# Editing a nanobody against a polyhydroxyalkanoic acid system protein

The target, a polyhydroxyalkanoic acid system protein from Bacteroidota: MKVTIPHSHTKEEAVLRIKSLLTELKTKYADRIRNVQETWEGDRGNFSMSLGSFSASGIIDVHPSDVEVNIDLPFFASMFSKQISNLIEEEAKKVLS

The starting nanobody: QVKLEESGGGLVQAGGSLRLSCAASGSTFGLNGMGWFRQAPGKEREFVADIGLDGGKTYYADSVKGRFTIYRDNYKNTVYLQMNSLKPEDTAVYYCNALRIRELYYYWGQGTQVTVSS

This is the structural model for those sequences.
Amino acid sequence: MKVTIPHSHTKEEAVLRIKSLLTELKTKYADRIRNVQETWEGDRGNFSMSLGSFSASGIIDVHPSDVEVNIDLPFFASMFSKQISNLIEEEAKKVLS
Amino acid sequence: QVKLEESGGGLVQAGGSLRLSCAASGSTFGLNGMGWFRQAPGKEREFVADIGLDGGKTYYADSVKGRFTIYRDNYKNTVYLQMNSLKPEDTAVYYCNALRIRELYYYWGQGTQVTVSS
Repeated sequence: MKVTIPHSHTKEEAVLRIKSLLTELKTKYADRIRNVQETWEGDRGNFSMSLGSFSASGIIDVHPSDVEVNIDLPFFASMFSKQISNLIEEEAKKVLS
Repeated sequence: QVKLEESGGGLVQAGGSLRLSCAASGSTFGLNGMGWFRQAPGKEREFVADIGLDGGKTYYADSVKGRFTIYRDNYKNTVYLQMNSLKPEDTAVYYCNALRIRELYYYWGQGTQVTVSS
């Protein structure tokens, strides 16, 4: 599943804003998500998490004019990909605006 | 705050059938899906089946495909698991679950025991 969010910041500023969002989400949902992993190599972030028995992982690529999020979902969660994409787009737009 | 209540478990001979029910109550608006997991003694909880509450799309674990059917009551927040051709390997506690993506929340029932004798 792929979501692309445009931005008009520098690439470095966009990276900082995305990292700040991830920190905020970890705090906000600390009572619901488990096993959160986040690592960065320059402008590429890798993450994984668990929500009950549901798990997800993904790659965040920050480009000069957009942010590309690629998420791997278990097969049984693929029916929710549209709702998940909408949530990601909403949250990323808030911090990239 | 969603409450899930399972029913329909019990003892059945191999080759038999059972139907599990899971009724959701409370703040059920906006639930995206409901489903079933099971846990046998000494094993991890494993996925069995789920159903999307908007479109009714279903998914099954390979181990139950063709034997189990998940379906919902369109006018109630209730899902059913029809279990046919039961095997001793299907013996487990069956847990209902529900997903609300907007809040990143997974709700779980307390479970119902299914025991399949040979």

The site combines helical target residues, including Y29, F75, F76, M79 and F80, with strand residues L51 and F54 and loop residues D31, R32, G52 and S53. Numbering runs sequentially along each chain, without an antibody scheme.

All structures and binding effects here are computed, with outcomes based on how a structure prediction model rates the interface. Each variant edits the nanobody of the incumbent, the best design so far, and is compared with it.

## 1. N32T/K57F/I101Y

Binder N32 rests on target F80, K57 grazes target M79, and I101 lies against target F80, Q83 and I84. What happens with threonine at 32 and aromatic rings at the other two?

Result: Predicted affinity is far lower, and no reliable pose emerges. Tyrosine may crowd the helix, though any of the edits could be responsible.

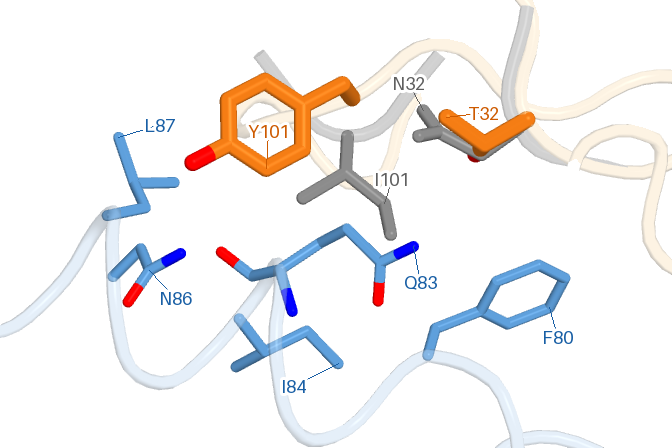
I101Y and N32T laid onto the earlier pose near target F80, Q83 and I84, with old side chains gray, new ones orange and target residues blue. Throughout, dashed lines are the polar contacts of just the one model drawn; the text follows the consensus of the predictions, so the two can differ.

## 2. L99I/Y105R

In CDR3, L99 contacts target F80 and Y105 leans on target R32. How do isoleucine and arginine compare?

Result: The variant comes out ahead in the prediction and becomes the incumbent. I99 reaches target F54 as well as F80. R105 forms a salt bridge with target D31 while still lying against R32. The added packing and charge pairing probably outweigh the repulsion between the arginines.

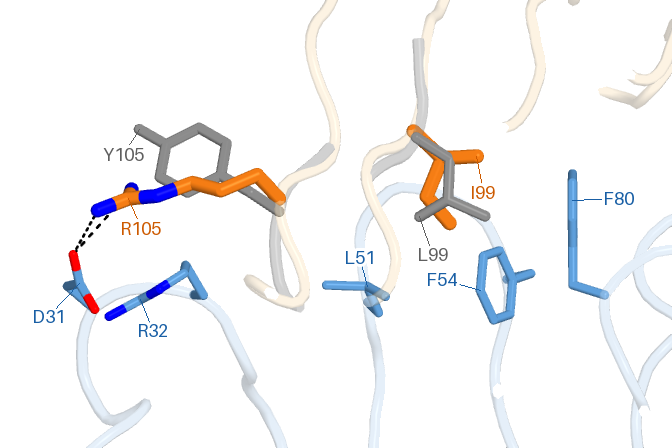
L99I and Y105R beside target D31, R32, F54 and F80.

## 3. E103F/R105S

Binder E103 makes a backbone hydrogen bond to target R32, and R105 pairs with target D31. What does removing both charges do?

Result: Predicted affinity decreases. F103 keeps the backbone bond and S105 hydrogen-bonds to target R32, but the salt bridge is gone, a plausible cause of the decline.

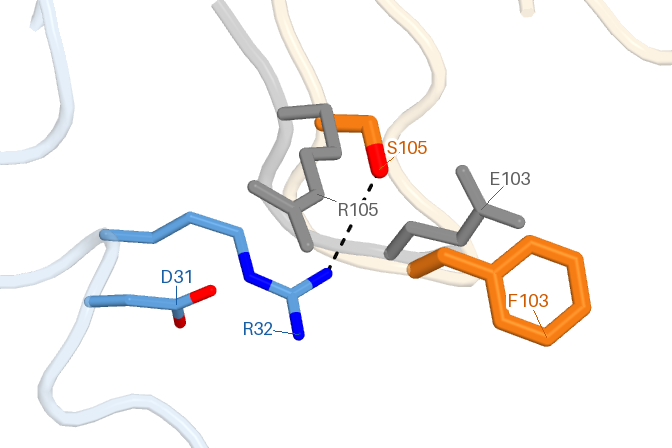
R105S and E103F near target D31 and R32.

## 4. G52M/Y106E

Binder G52 just brushes target M79, while Y106 covers target L51, G52 and F54. How does the interface take a methionine and an acid?

Result: Predicted affinity increases greatly, and both edits carry forward. M52 reaches target F80, and E106 hydrogen-bonds to the backbone and side chain of target S53. A carboxylate likely suits this loop's hydrogen-bond donors, although methionine may share the credit.

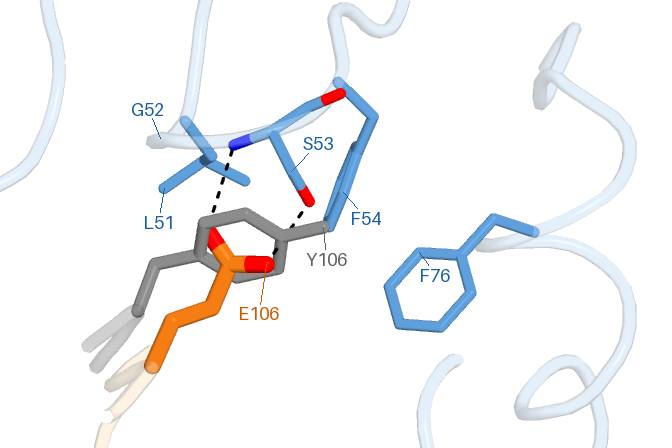
Y106E among target L51, G52, S53 and F54.

## 5. I99R/I101L/R105Q

Binder I99 sits against target F54 and F80, I101 against target F80, Q83 and I84, and R105 beside target D31 and R32. What if the positive charge moves to 99 while 101 changes its branching?

Result: The variant falls far behind in the prediction, with its placement uncertain. A charge between phenylalanines is probably costly, and glutamine cannot form the salt bridge. The effect of leucine is unresolved.

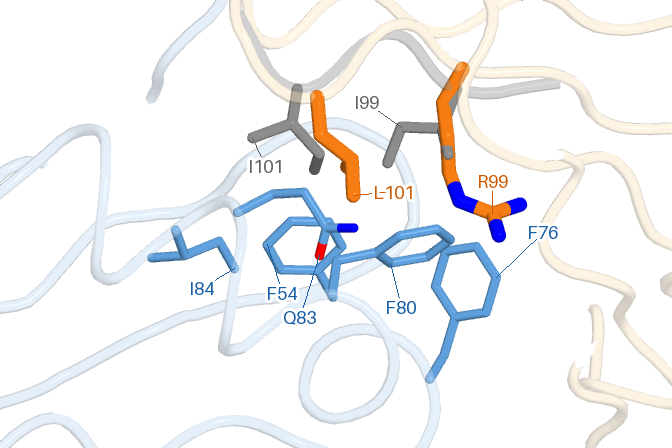
I101L and I99R laid onto the earlier pose near target F54, F80, Q83 and I84.

## 6. M52L/Y59W

In CDR2, M52 touches target F80, and Y59 lies on target F75 and M79. How do a branched chain and a larger ring fare?

Result: Predicted affinity is lower. Both residues keep the same partners, while binder D50 loses touch with target F76. The contacts offer no clear explanation.

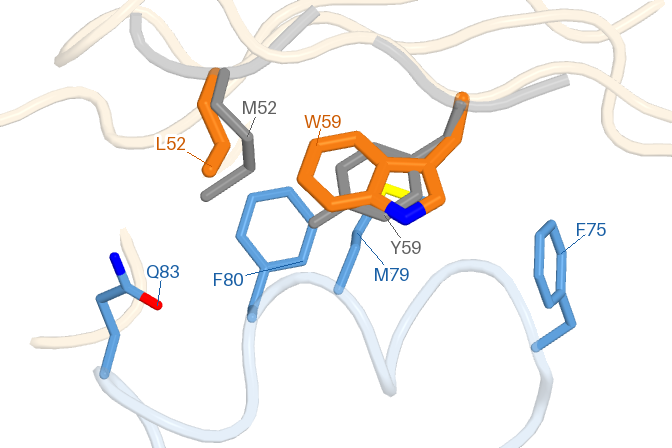
Y59W and M52L beside target F75, M79 and F80.

## 7. R102L/E106L

Binder R102 skims target Y29, and E106 hydrogen-bonds to target S53. What follows when both become leucine?

Result: Predicted affinity drops steeply, and the model cannot settle on a pose. Leucine's side chain makes no hydrogen bonds, so losing the link to target S53 is a likely factor.

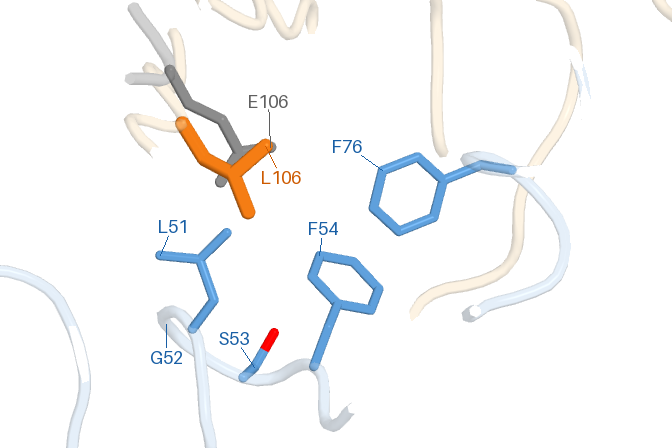
E106L near target L51, G52, S53 and F54.

## 8. N32D/I99L/L104I

Binder N32 meets target F80, I99 spans target F54 and F80, and L104 touches target Y29 and L51. What comes of an acid at 32 and two swaps between isomers?

Result: This variant comes out behind in the prediction. D32 stays on target F80, but L99 gives up target F54 and I104 gives up target L51. Thinner packing against the strands may account for it.

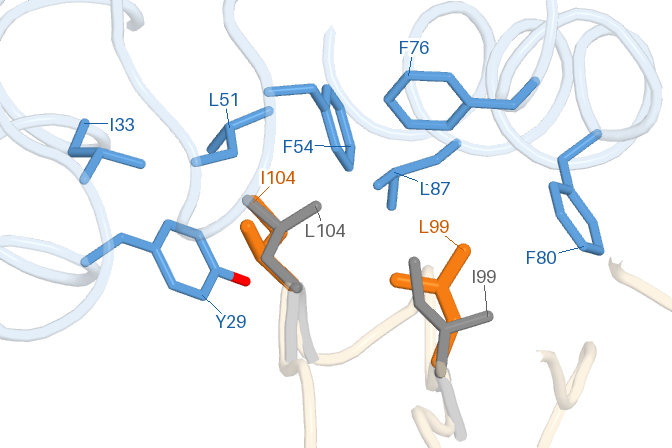
L104I and I99L with target Y29, L51, F54 and F80.

## 9. M52R/K57R/L104I

Binder M52 rests on target F80, K57 has no stable partner, and L104 contacts target Y29 and L51. What do two arginines and an isoleucine bring?

Result: Predicted affinity decreases. R52 only grazes target M79, F80 and Q83, R57 stays unengaged, and I104 again misses target L51. A long, charged side chain at 52 may suit this largely nonpolar surface poorly.

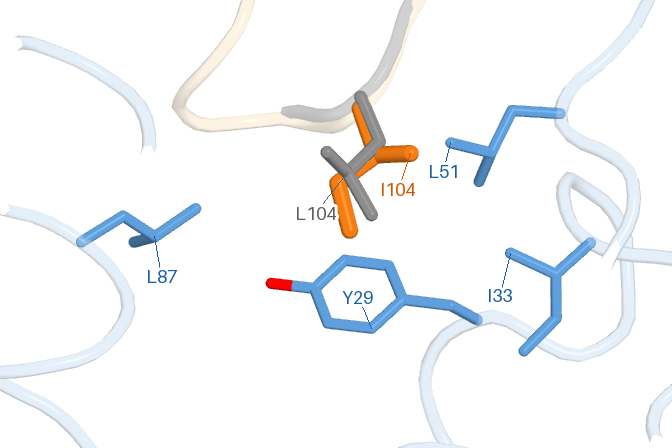
L104I near target Y29, I33, L51 and L87.

## 10. Y59S/L104A

Binder Y59 covers target F75 and M79, and L104 lies against target Y29 and L51. What is the effect of shrinking both?

Result: Predicted affinity is much lower. S59 scarcely reaches target M79, and A104 retains only target Y29. Less hydrophobic surface is presumably buried at both positions.

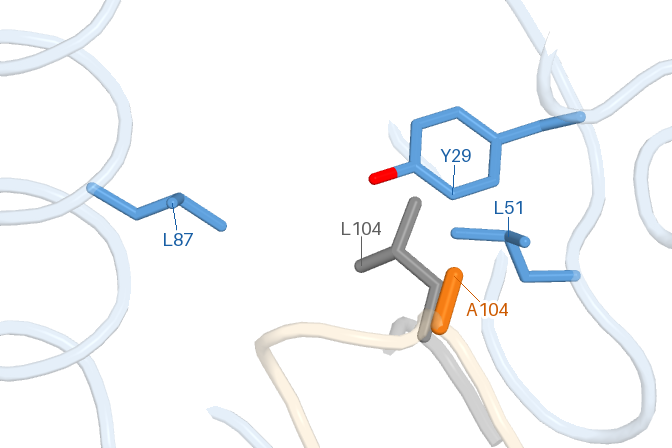
L104A beside target Y29, L51 and L87.

## 11. Y59R/E103V

Binder Y59 lies on target F75 and M79, and the backbone of E103 bonds to target R32. How do arginine and valine perform here?

Result: The variant comes out far behind in the prediction. R59 nevertheless touches target F75, F76 and M79, hydrogen-bonding to S78 and the F75 and F76 backbone, and V103 keeps the backbone bond. Binder F37, F47 and D50 each lose contact with a partner, so the new bonds may come at the expense of the surrounding fit.

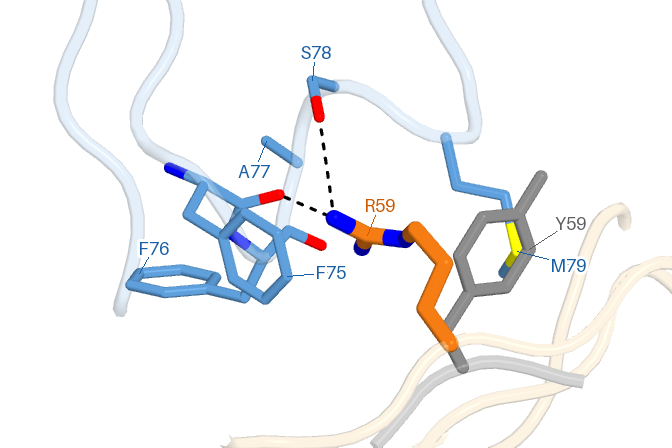
Y59R against target F75, F76, S78 and M79.

## 12. G33Y/L104N

Binder G33 lies just within reach of target F80, and L104 contacts target Y29 and L51. What happens when glycine gains a ring and leucine gives way to an amide?

Result: Predicted affinity decreases sharply, leaving no dependable pose. Tyrosine may lack room, and asparagine may be too polar for its neighbours.

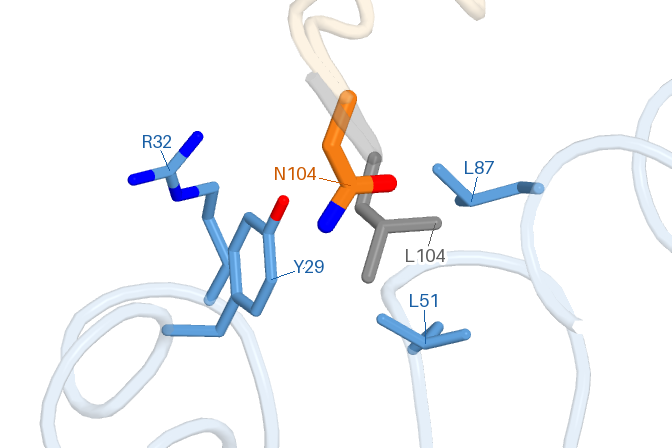
L104N laid onto the earlier pose near target Y29, L51 and L87.

## 13. G33L/Y59V/N97K

Binder G33 and N97 lightly touch target F80 and F76, respectively, while Y59 covers target F75 and M79. What if the first two grow and the tyrosine shrinks?

Result: Predicted affinity is far lower, and the binder's position is unclear. Crowding at 33, a charge near target F76 and the missing ring are all possible causes.

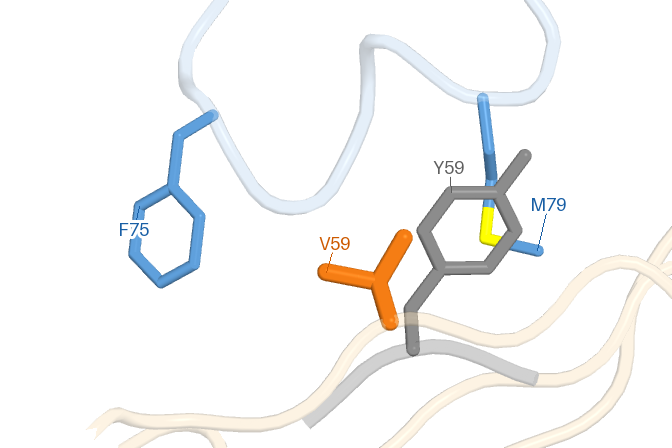
Y59V beside target F75 and M79.

## 14. I99L/R100D/L104I

Binder I99 touches target F54 and F80, R100 makes no lasting contact, and L104 meets target Y29 and L51. How do the isomer swaps fare alongside a charge reversal?

Result: The variant comes out behind in the prediction. I104 keeps both partners, D100 remains unengaged, and binder E103 gains a salt bridge to target R32. L99 again loses target F54, which hints that isoleucine fits better at 99.

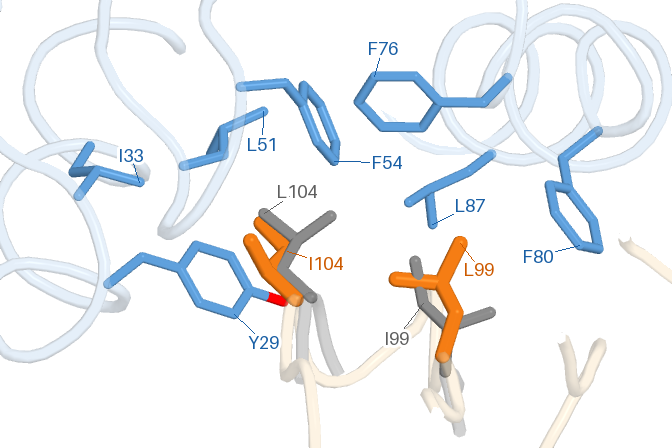
L104I and I99L among target Y29, L51, F54 and F80.

## 15. N32D/L53S/R100N

Binder N32 rests on target F80, while L53 and R100 have no consistent partners. What do aspartate, serine and asparagine change?

Result: Predicted affinity is higher, making this the incumbent. D32 stays on target F80, and the other two remain unengaged. Binder R102 gains a backbone hydrogen bond to target Y29, while D50 loses target F76. These shifts do not clearly explain the gain.

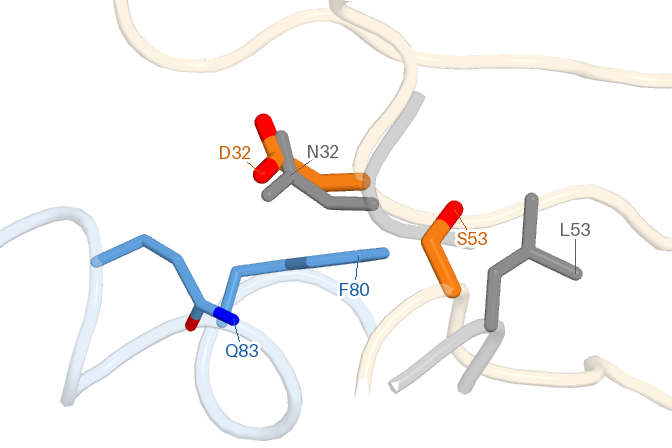
N32D and L53S with target F80 and Q83.

## 16. M52S/L104I/E106D

Binder M52 contacts target F80, L104 touches target Y29 and L51, and E106 bonds to target S53. What results from shortening 52 and 106 while rebranching 104?

Result: Predicted affinity increases, and all three edits are kept. S52 only brushes target M79, and I104 trades target L51 for L87. D106 takes up L51 and hydrogen-bonds to the backbone of target G52 as well as to S53. The shorter acid may fit this loop more closely. L104I also appears in three losing variants, so its value may depend on its companions.

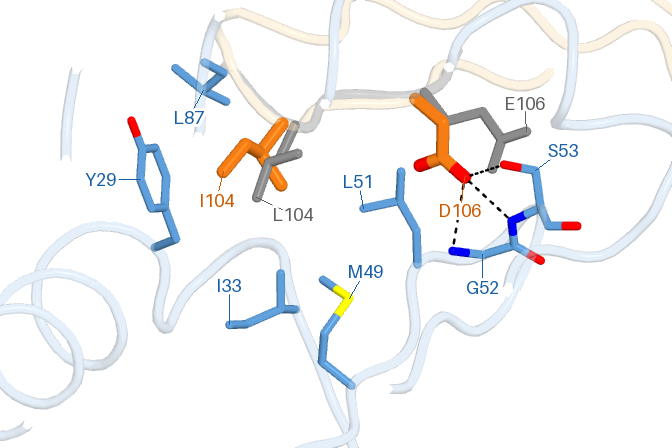
L104I and E106D among target Y29, L51, G52, S53 and L87.

## What this target wants

The best design overall is variant 16: QVKLEESGGGLVQAGGSLRLSCAASGSTFGLDGMGWFRQAPGKEREFVADISSDGGKTYYADSVKGRFTIYRDNYKNTVYLQMNSLKPEDTAVYYCNAINIREIRDYWGQGTQVTVSS

It carries N32D/G52S/L53S/L99I/R100N/L104I/Y105R/Y106D. Its interface is modelled with confidence, and its predicted affinity is far higher than the starting design's.

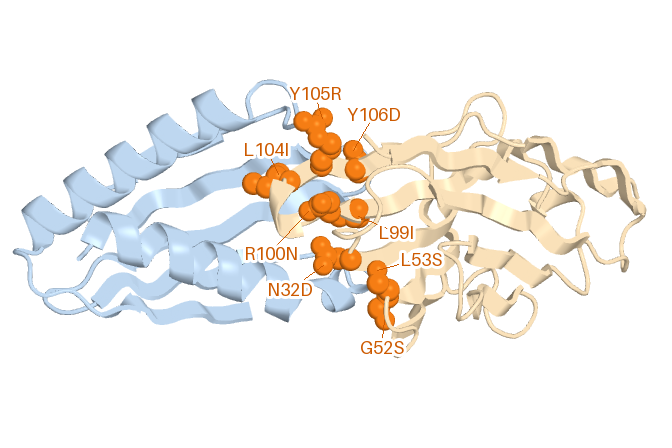
The final complex, with the target pale blue, the binder pale orange and side chains that differ from the start as orange spheres.

The predictions favor a hydrophobic center. Binder I99 spans target F54 and F80, I101 lies along target F80, Q83 and I84, and leucine or isoleucine at 104 meets target Y29. Binder Y59, F47 and F37 together cover target F75, F76 and M79. Every variant replacing Y59 falls behind in the prediction, although none changes it alone.

Around that center, the predictions favor matched polar groups: an acid at binder 106 for the target G52 and S53 loop, and arginine at 105 for target D31. In the final model, binder E103 also pairs with target R32, and R102 with target E90. Position 52 is less clear-cut, since both methionine and serine appear in improved variants.

The predictions argue against bulk at binder 33, a charge at 99, a tiny or polar residue at 104, and removing the charges at 105 and 106. Because every variant combines edits, these preferences remain inferences.